Researcher: The target is a DUF3785 domain-containing protein from Clostridium.

Target sequence: MIYKFKFEDKEYTLEEENLEYFANDENEELQEFDTEKVLELLSNSNEAEFQNAYYESCCSNCRAGKEEKKKVFDFLEFYFYAYGKNNKFITSSIDNQYDKKSFTRLNREGIVDKSYLVTVIVCKNCGMYSIEVEEFEL

Starting minibinder: GKYVTGELVAELEYKGKTYPVEFTYEAPEDNEDLDYDEYRLSFYIPNPKEVAQSPKDIRKLFVKALKEQQ

Folding the sequences together gives this model.
């Protein structure tokens, strides 16, 4: 699976070969949810809008900004929510499977019982990317 | 639909200093099942070139602060 997007006239390609890491929640790991699923969700949604993010540490791959002695380092970030039931992925905030019902509605209906914040982090310079998943109560 | 608007200030700790984060937000008035992440949000943090700013962390700060007002 490959996902492409543009930001400020630069094209970024997210695929297996340029993934730095995928970090699932340490305590409440979301099952049936991996990089391939994330790329699939991004490709199908057309709702992803990456934003500038500024982190304390430079990209571990290209280290852009390190020689210039920057205080913060340039990344692109997009976050969305994944919803699970019994620690297994069911749907997401960018998936239209359940008619875009909110977590609150899906939870009341017994369809999901947990929400996870999913963060896609892209180095603005070299395009290496990472995915972080953590439980986040909505 | 109509929107309810609001403002709040939360505190962001960064490298031993505390920065005010000023939020302005809008939410649909008639959505009984509204999640906090469905609020439209704008924010201001002083000294943007010296403070790490992760969109997801700022959203988390907003949700926490909003819940604490209820």
């Amino acid at each position: 699976m490959i996902y492409k997007f543009k930001f400020e006239d630069k094209e970024y390609t997210l695929e297996e070969e340029n993934l730095e890491y995928f970090a699932n929640d340490e305590n409440e790991e979301l099952q049936e949810f991996d990089t391939e699923k994330v790329l699939e969700l991004l490709s199908n949604s057309n709702e992803a809008e990456f934003q500038n993010a500024y982190y304390e540490s430079c990209c571990s791959n290209c280290r852009a900004g390190k020689e210039e002695k920057k205080k913060v380092f340039d990344f692109l970030e997009f976050y969305f929510y994944a919803y699970g039931k019994n620690n297994k992925f069911i749907t997401s905030s960018i998936d239209n499977q359940y008619d875009k019902k909110s977590f609150t509605r899906l939870n009341r209906e017994g369809i999901v019982d947990k929400s996870y914040l999913v963060t896609v982090i892209v180095c603005k310079n070299c395009g290496m990317y990472s995915i972080e998943v953590e439980e986040f109560e909505l | 639909g109509k929107y309810v608007t609001g403002e709040l200030v939360a505190e962001l700790e960064y490298k031993g200093k505390t920065y005010p984060v000023e939020f302005t937000y809008e939410a649909p008035e008639d959505n009984e099942d509204l999640d906090y992440d469905e609020y439209r949000l704008s924010f201001y943090i002083p000294n943007p070139k010296e403070v790490a700013q992760s969109p997801k962390d700022i959203r988390k700060l907003f949700v926490k602060a909003l819940k604490e007002q209820q």

Modeller: All structures and outcomes here are computed, with no experimental confirmation.

Researcher: Does predicted binding get worse or better with the binder variant Y14I/A52T/Q53L/K60L?

Modeller: Far worse, most likely. Originally, binder Y14 and A52 rest against target E56 and Y55, binder Q53 pairs backbones with target Y54, and binder K60 forms a salt bridge with target E134. The variant cannot be placed reliably, so contacts cannot show which substitution is responsible. The starting design remains our reference.

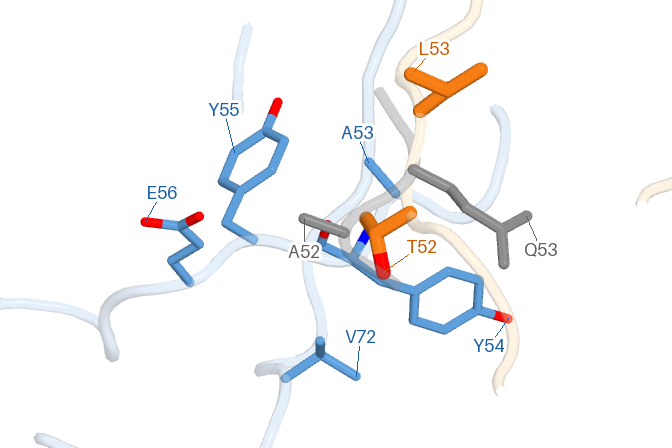
A52T/Q53L is laid onto the earlier pose near target Y54, Y55 and E56, with old side chains gray, new ones orange and target residues blue. The close-ups each come from a single predicted structure, whose polar contacts are dashed; a bond that most other predictions lack is treated as absent in the text.

Researcher: How would you characterise the impact of K56R on the bound state?

Modeller: Its predicted stability is about the same. In the binder's helix, arginine keeps the backbone hydrogen bond to target E77 and contact with L117 and T119. It gains salt bridges to target E132 and E134 but leaves Y79, perhaps an even trade. Lysine stays.

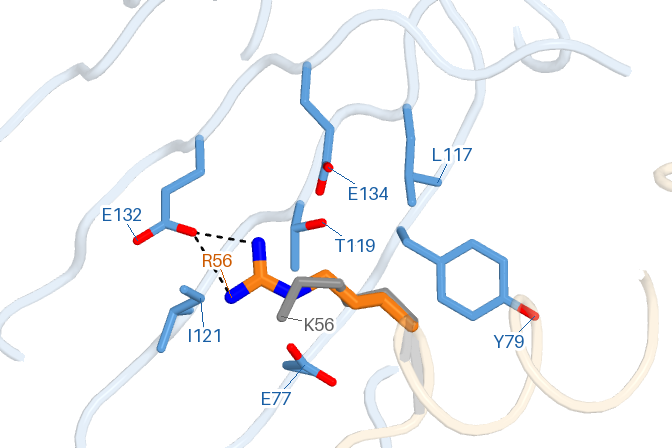
K56R is shown among target E77, Y79, L117, T119, E132 and E134.

Researcher: R59M would impair recognition of the target. True?

Modeller: Not true; recognition is predicted to improve. The helix arginine touches and hydrogen-bonds to target Y79, whereas methionine nestles against Y79, Y81, L117 and F136. A flexible nonpolar chain probably suits this largely aromatic patch better than a charge does. This variant becomes the reference.

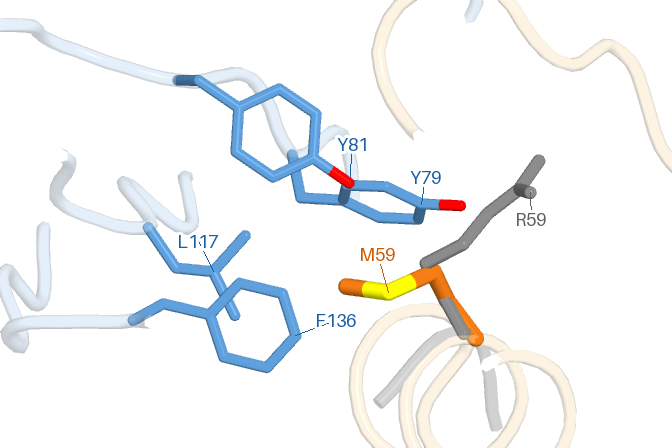
R59M is shown with target Y79, Y81, L117 and F136.

Researcher: If the reference acquires K67R, which direction would predicted binding move?

Modeller: Probably nowhere. Near the helix's end, lysine only grazes target E137, while arginine hydrogen-bonds to the backbones of E137 and L138. Bonds at the very tip of the target chain may be worth little. The substitution is not kept.

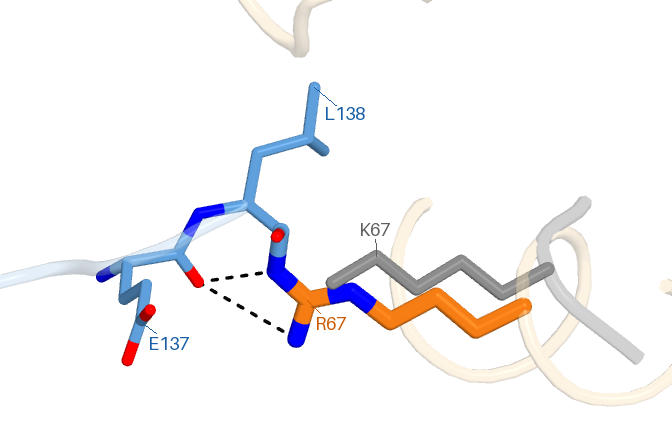
K67R is shown beside target E137 and L138.

Researcher: Does V51I tend to improve or spoil modelled binding?

Modeller: It seems to do neither. Both side chains at this loop position merely brush target Y54 and V72, so the extra carbon apparently finds little to fill. Valine stays.

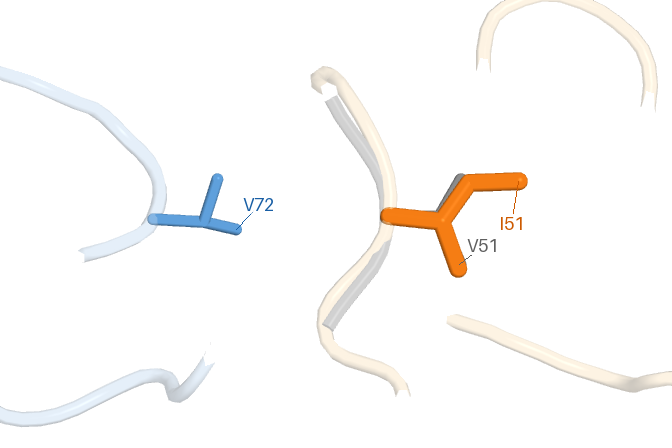
V51I is shown near target V72.

Researcher: Is predicted binding worse or better with E38L?

Modeller: Better, most likely. This loop position keeps its contact with target S102 and gives up a salt bridge to target R105, which binder D33 takes over. Removing one acid from a very acidic loop may ease repulsion while leaving that arginine paired. E38L joins the reference.

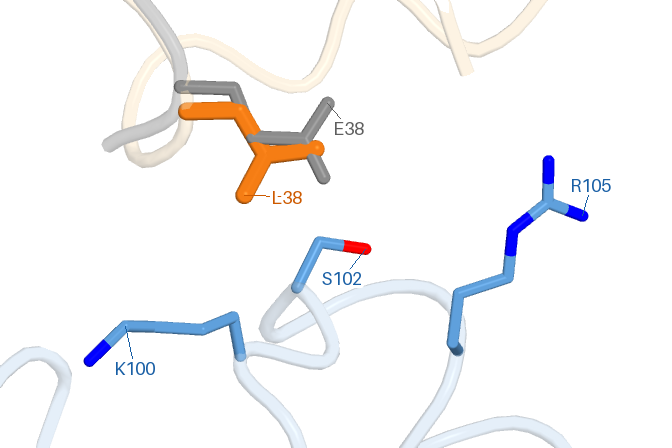
E38L is shown with target K100, S102 and R105.

Researcher: What does K60E do to the bound state?

Modeller: It is predicted to be destabilised. This helix position still touches target F136, but its salt bridge to target E134 is gone. Binder K56 now pairs with that glutamate and loses contact with target Y79 and T119. The missing positive charge is the likely cause, and lysine stays.

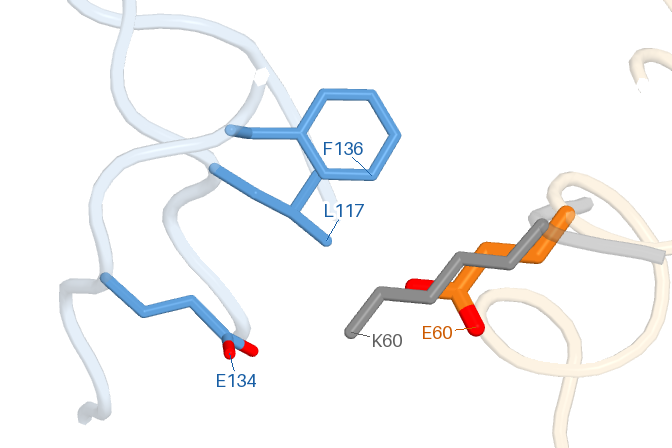
K60E is shown with target L117, E134 and F136.

Researcher: Y36L/F43Y/Y44K/K49E would impair recognition. True?

Modeller: Not true; predicted recognition improves. In the binder's loops, position 36 still skims target Y81 and now L138, while position 49 stays near target V72 but leaves K71. On the binder's third strand, position 43 lightly touches target N52 as well as Q51, and position 44 has no lasting contact either way. These faint contacts do not explain the gain. All four substitutions enter the reference, with none singled out.

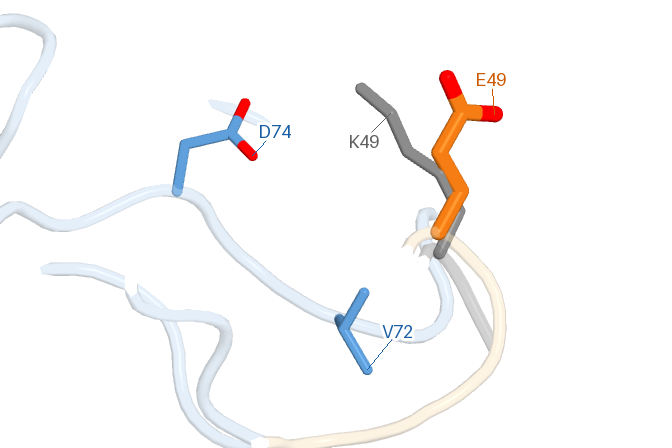
K49E is shown near target V72 and D74.

Researcher: Suppose the reference acquires P55Y. Where does predicted binding go?

Modeller: Sharply downward, most likely. Proline, at the start of the binder's helix, fits against target Q51, A53, E77 and Y79. Tyrosine adds hydrogen bonds to target Q51 and E77 but loses A53, and binder K56 loses target Y79. The site seems to need proline's compact ring, which is retained.

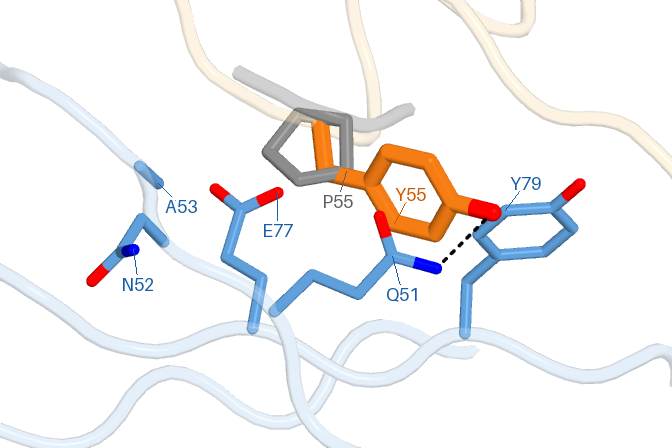
P55Y is shown among target Q51, A53, E77 and Y79.

Researcher: Does D35Y/Q53F/P55H/K56F improve or spoil modelled binding?

Modeller: It is predicted to spoil it badly. The pose shifts, and binder position 35 trades hydrogen bonds with target S102 and T104 for contacts with Y81, F136 and L138. Binder positions 53 and 56 lose their backbone hydrogen bonds to target Y54 and E77, and binder position 55 loses target Q51 and A53. The four rings may not fit the original arrangement, though their effects cannot be separated. The reference stands.

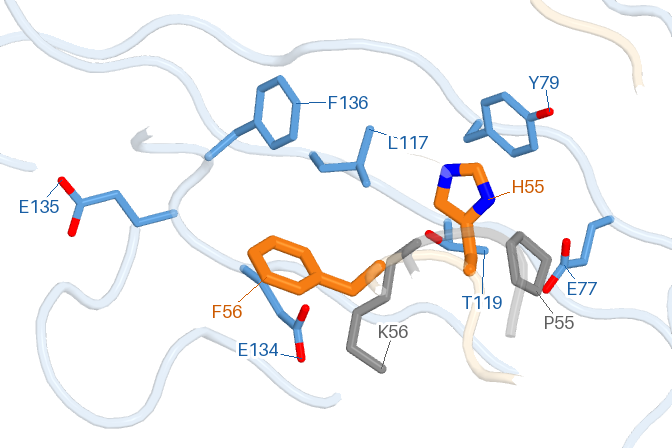
P55H/K56F is shown near target E77, Y79, L117 and E134, with the old binder laid onto the new pose.

Researcher: Does L38V/P48S/S54M/K56M make predicted binding worse or better?

Modeller: Much worse, most likely. Binder V38 still touches target S102, and binder S48 sits more firmly against target Y54. However, the methionines settle on target Y55 and on L117, E134 and F136, and both hydrogen bonds to target E77 disappear. Binder P55 also slips off target Q51 and A53. Loosening the start of the helix plausibly explains the drop. None is kept.

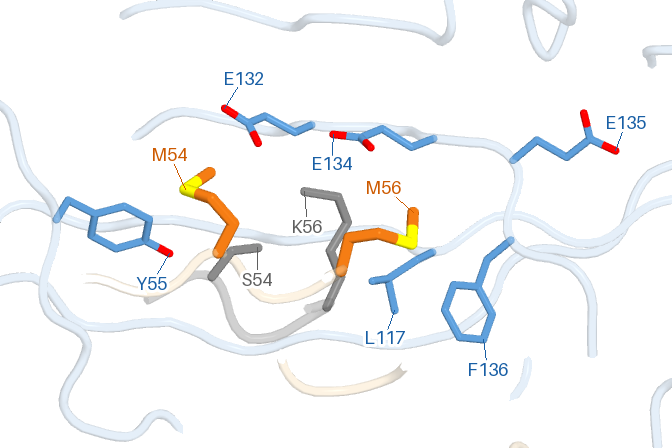
S54M/K56M is shown near target Y55, L117, E134 and F136, with the old binder laid onto the new pose.

Researcher: How does P55E affect the bound state?

Modeller: It is strongly destabilised in the prediction. Like tyrosine, glutamate gains a backbone hydrogen bond to target E77, loses A53 and costs binder K56 its contact with target Y79. Two such different residues faring alike suggests that proline's shape and rigidity are what matter. Proline stays.

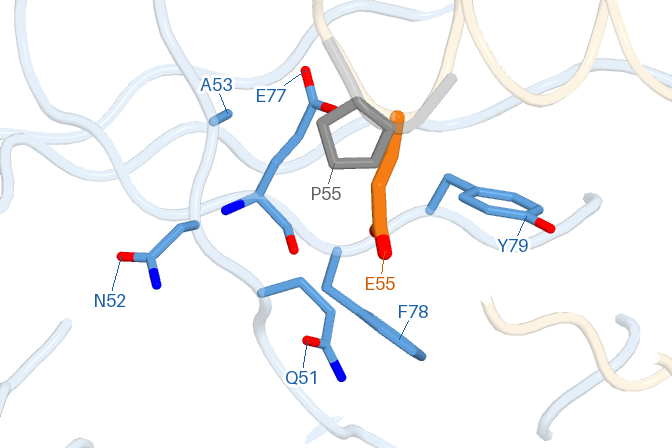
P55E is shown among target Q51, A53, E77 and Y79.

Researcher: D35E would impair recognition. True?

Modeller: Not true; predicted recognition stays steady. The longer loop acid still touches and hydrogen-bonds to target S102 but drops the bond to T104, which therefore seems dispensable. The reference keeps aspartate.

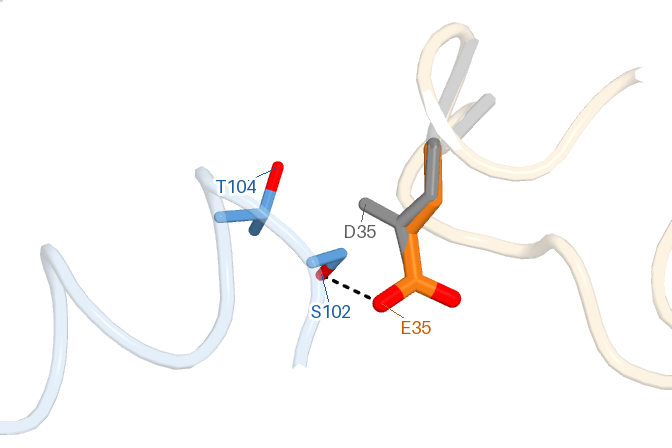
D35E is shown beside target S102 and T104.

Researcher: With K60F, which way would predicted binding move?

Modeller: Downward, most likely. Phenylalanine contacts target L117 as well as F136 but cannot form the salt bridge to E134, and binder K56 again loses target Y79 and T119. Together with K60E, this suggests the positive charge outweighs extra nonpolar contact. Lysine stays.

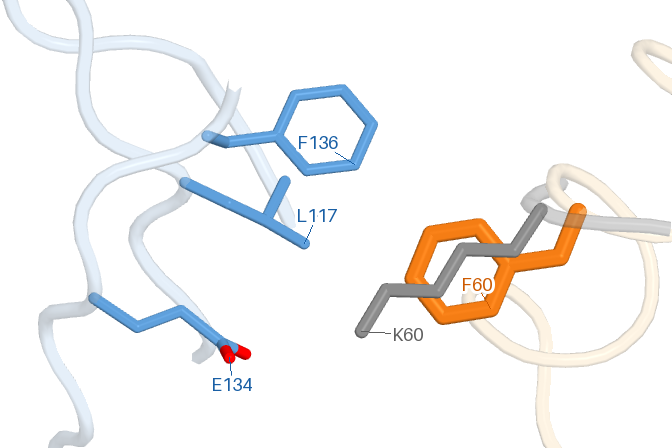
K60F is shown with target L117, E134 and F136.

Researcher: Does L36V/D37V/Y43L/M59F tend to improve or spoil modelled binding?

Modeller: It is expected to spoil it severely. In the binder's loop, D37 hydrogen-bonds to target Y83 and the F103 backbone and touches Y81, S102 and L138; valine keeps none of this. Binder F59 holds target Y79 and Y81 but loses L117 and F136. Binder V36 moves to target S102, and binder L43 falls out of contact. The losses at binder positions 37 and 59 are plausible causes, but neither is isolated. The reference stands.

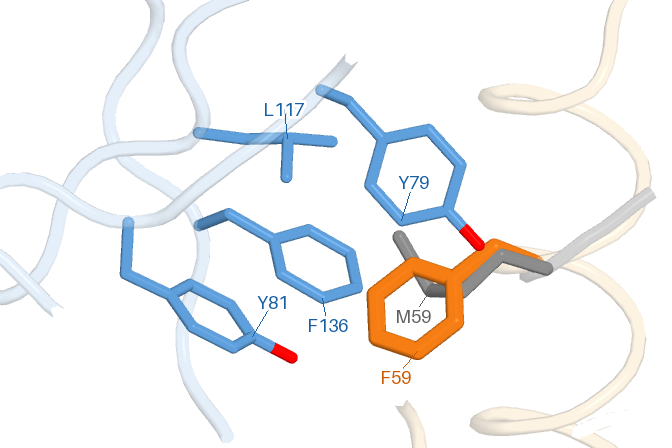
M59F is shown with target Y79, Y81, L117 and F136.

Researcher: Is predicted binding worse or better with A52M?

Modeller: Most likely neither. Both residues at this loop position lie against target E56, and the longer chain finds no new partner. Alanine stays.

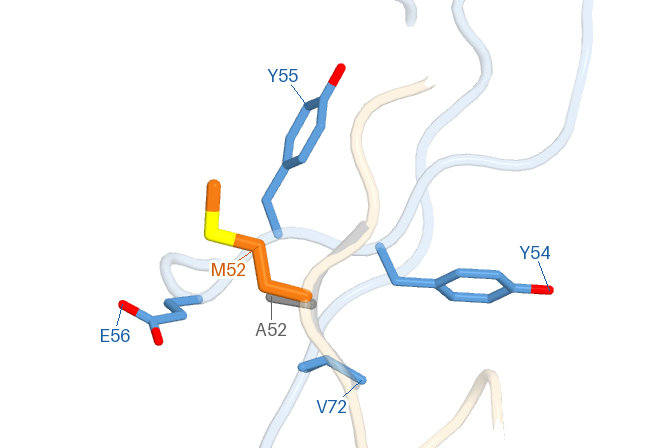
A52M is shown near target Y54, Y55, E56 and V72.

Researcher: Which design is best overall?

Modeller: The one carrying Y36L/E38L/F43Y/Y44K/K49E/R59M. It is predicted to bind far better than the start, with a confidently modelled interface.

Final sequence: GKYVTGELVAELEYKGKTYPVEFTYEAPEDNEDLDLDLYRLSYKIPNPEEVAQSPKDIMKLFVKALKEQQ

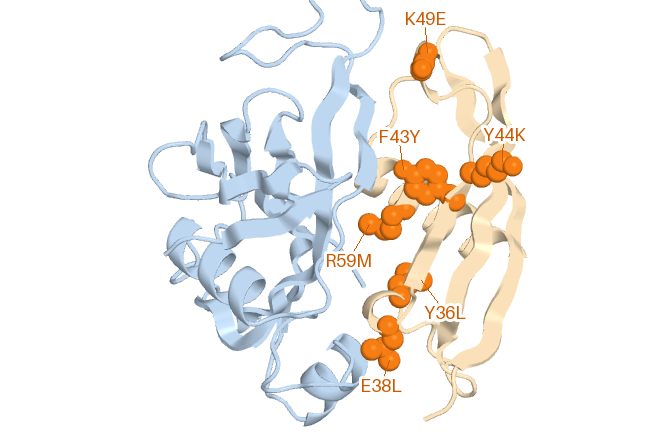
The final complex shows the target in pale blue and the binder in pale orange, with side chains that differ from the start as orange spheres.

Researcher: What does this target want from a binder?

Modeller: The predictions favor a helix that starts with a compact P55 against target Q51, A53, E77 and Y79. Around it, binder S54 and the K56 backbone hydrogen-bond to target E77, and binder Q53 pairs backbones with target Y54. Lysine or arginine serves at binder position 56. Further along, they favor a flexible, nonpolar M59 on target Y79, Y81, L117 and F136, and a positive K60 facing target E134.

In the binder's acidic loop, they favor leucine over glutamate at 38 and accept either acid at 35, beside target S102. Binder D33 pairs with target R108, and binder D37 bonds to target Y83 and F103, though neither is varied alone.

They argue against a bulky or acidic replacement for binder P55, against removing the positive charge at 60 and, less directly, against hydrophobic substitutions that erase these hydrogen bonds. Enlarging binder residues 51, 52 or 67 brings no predicted gain.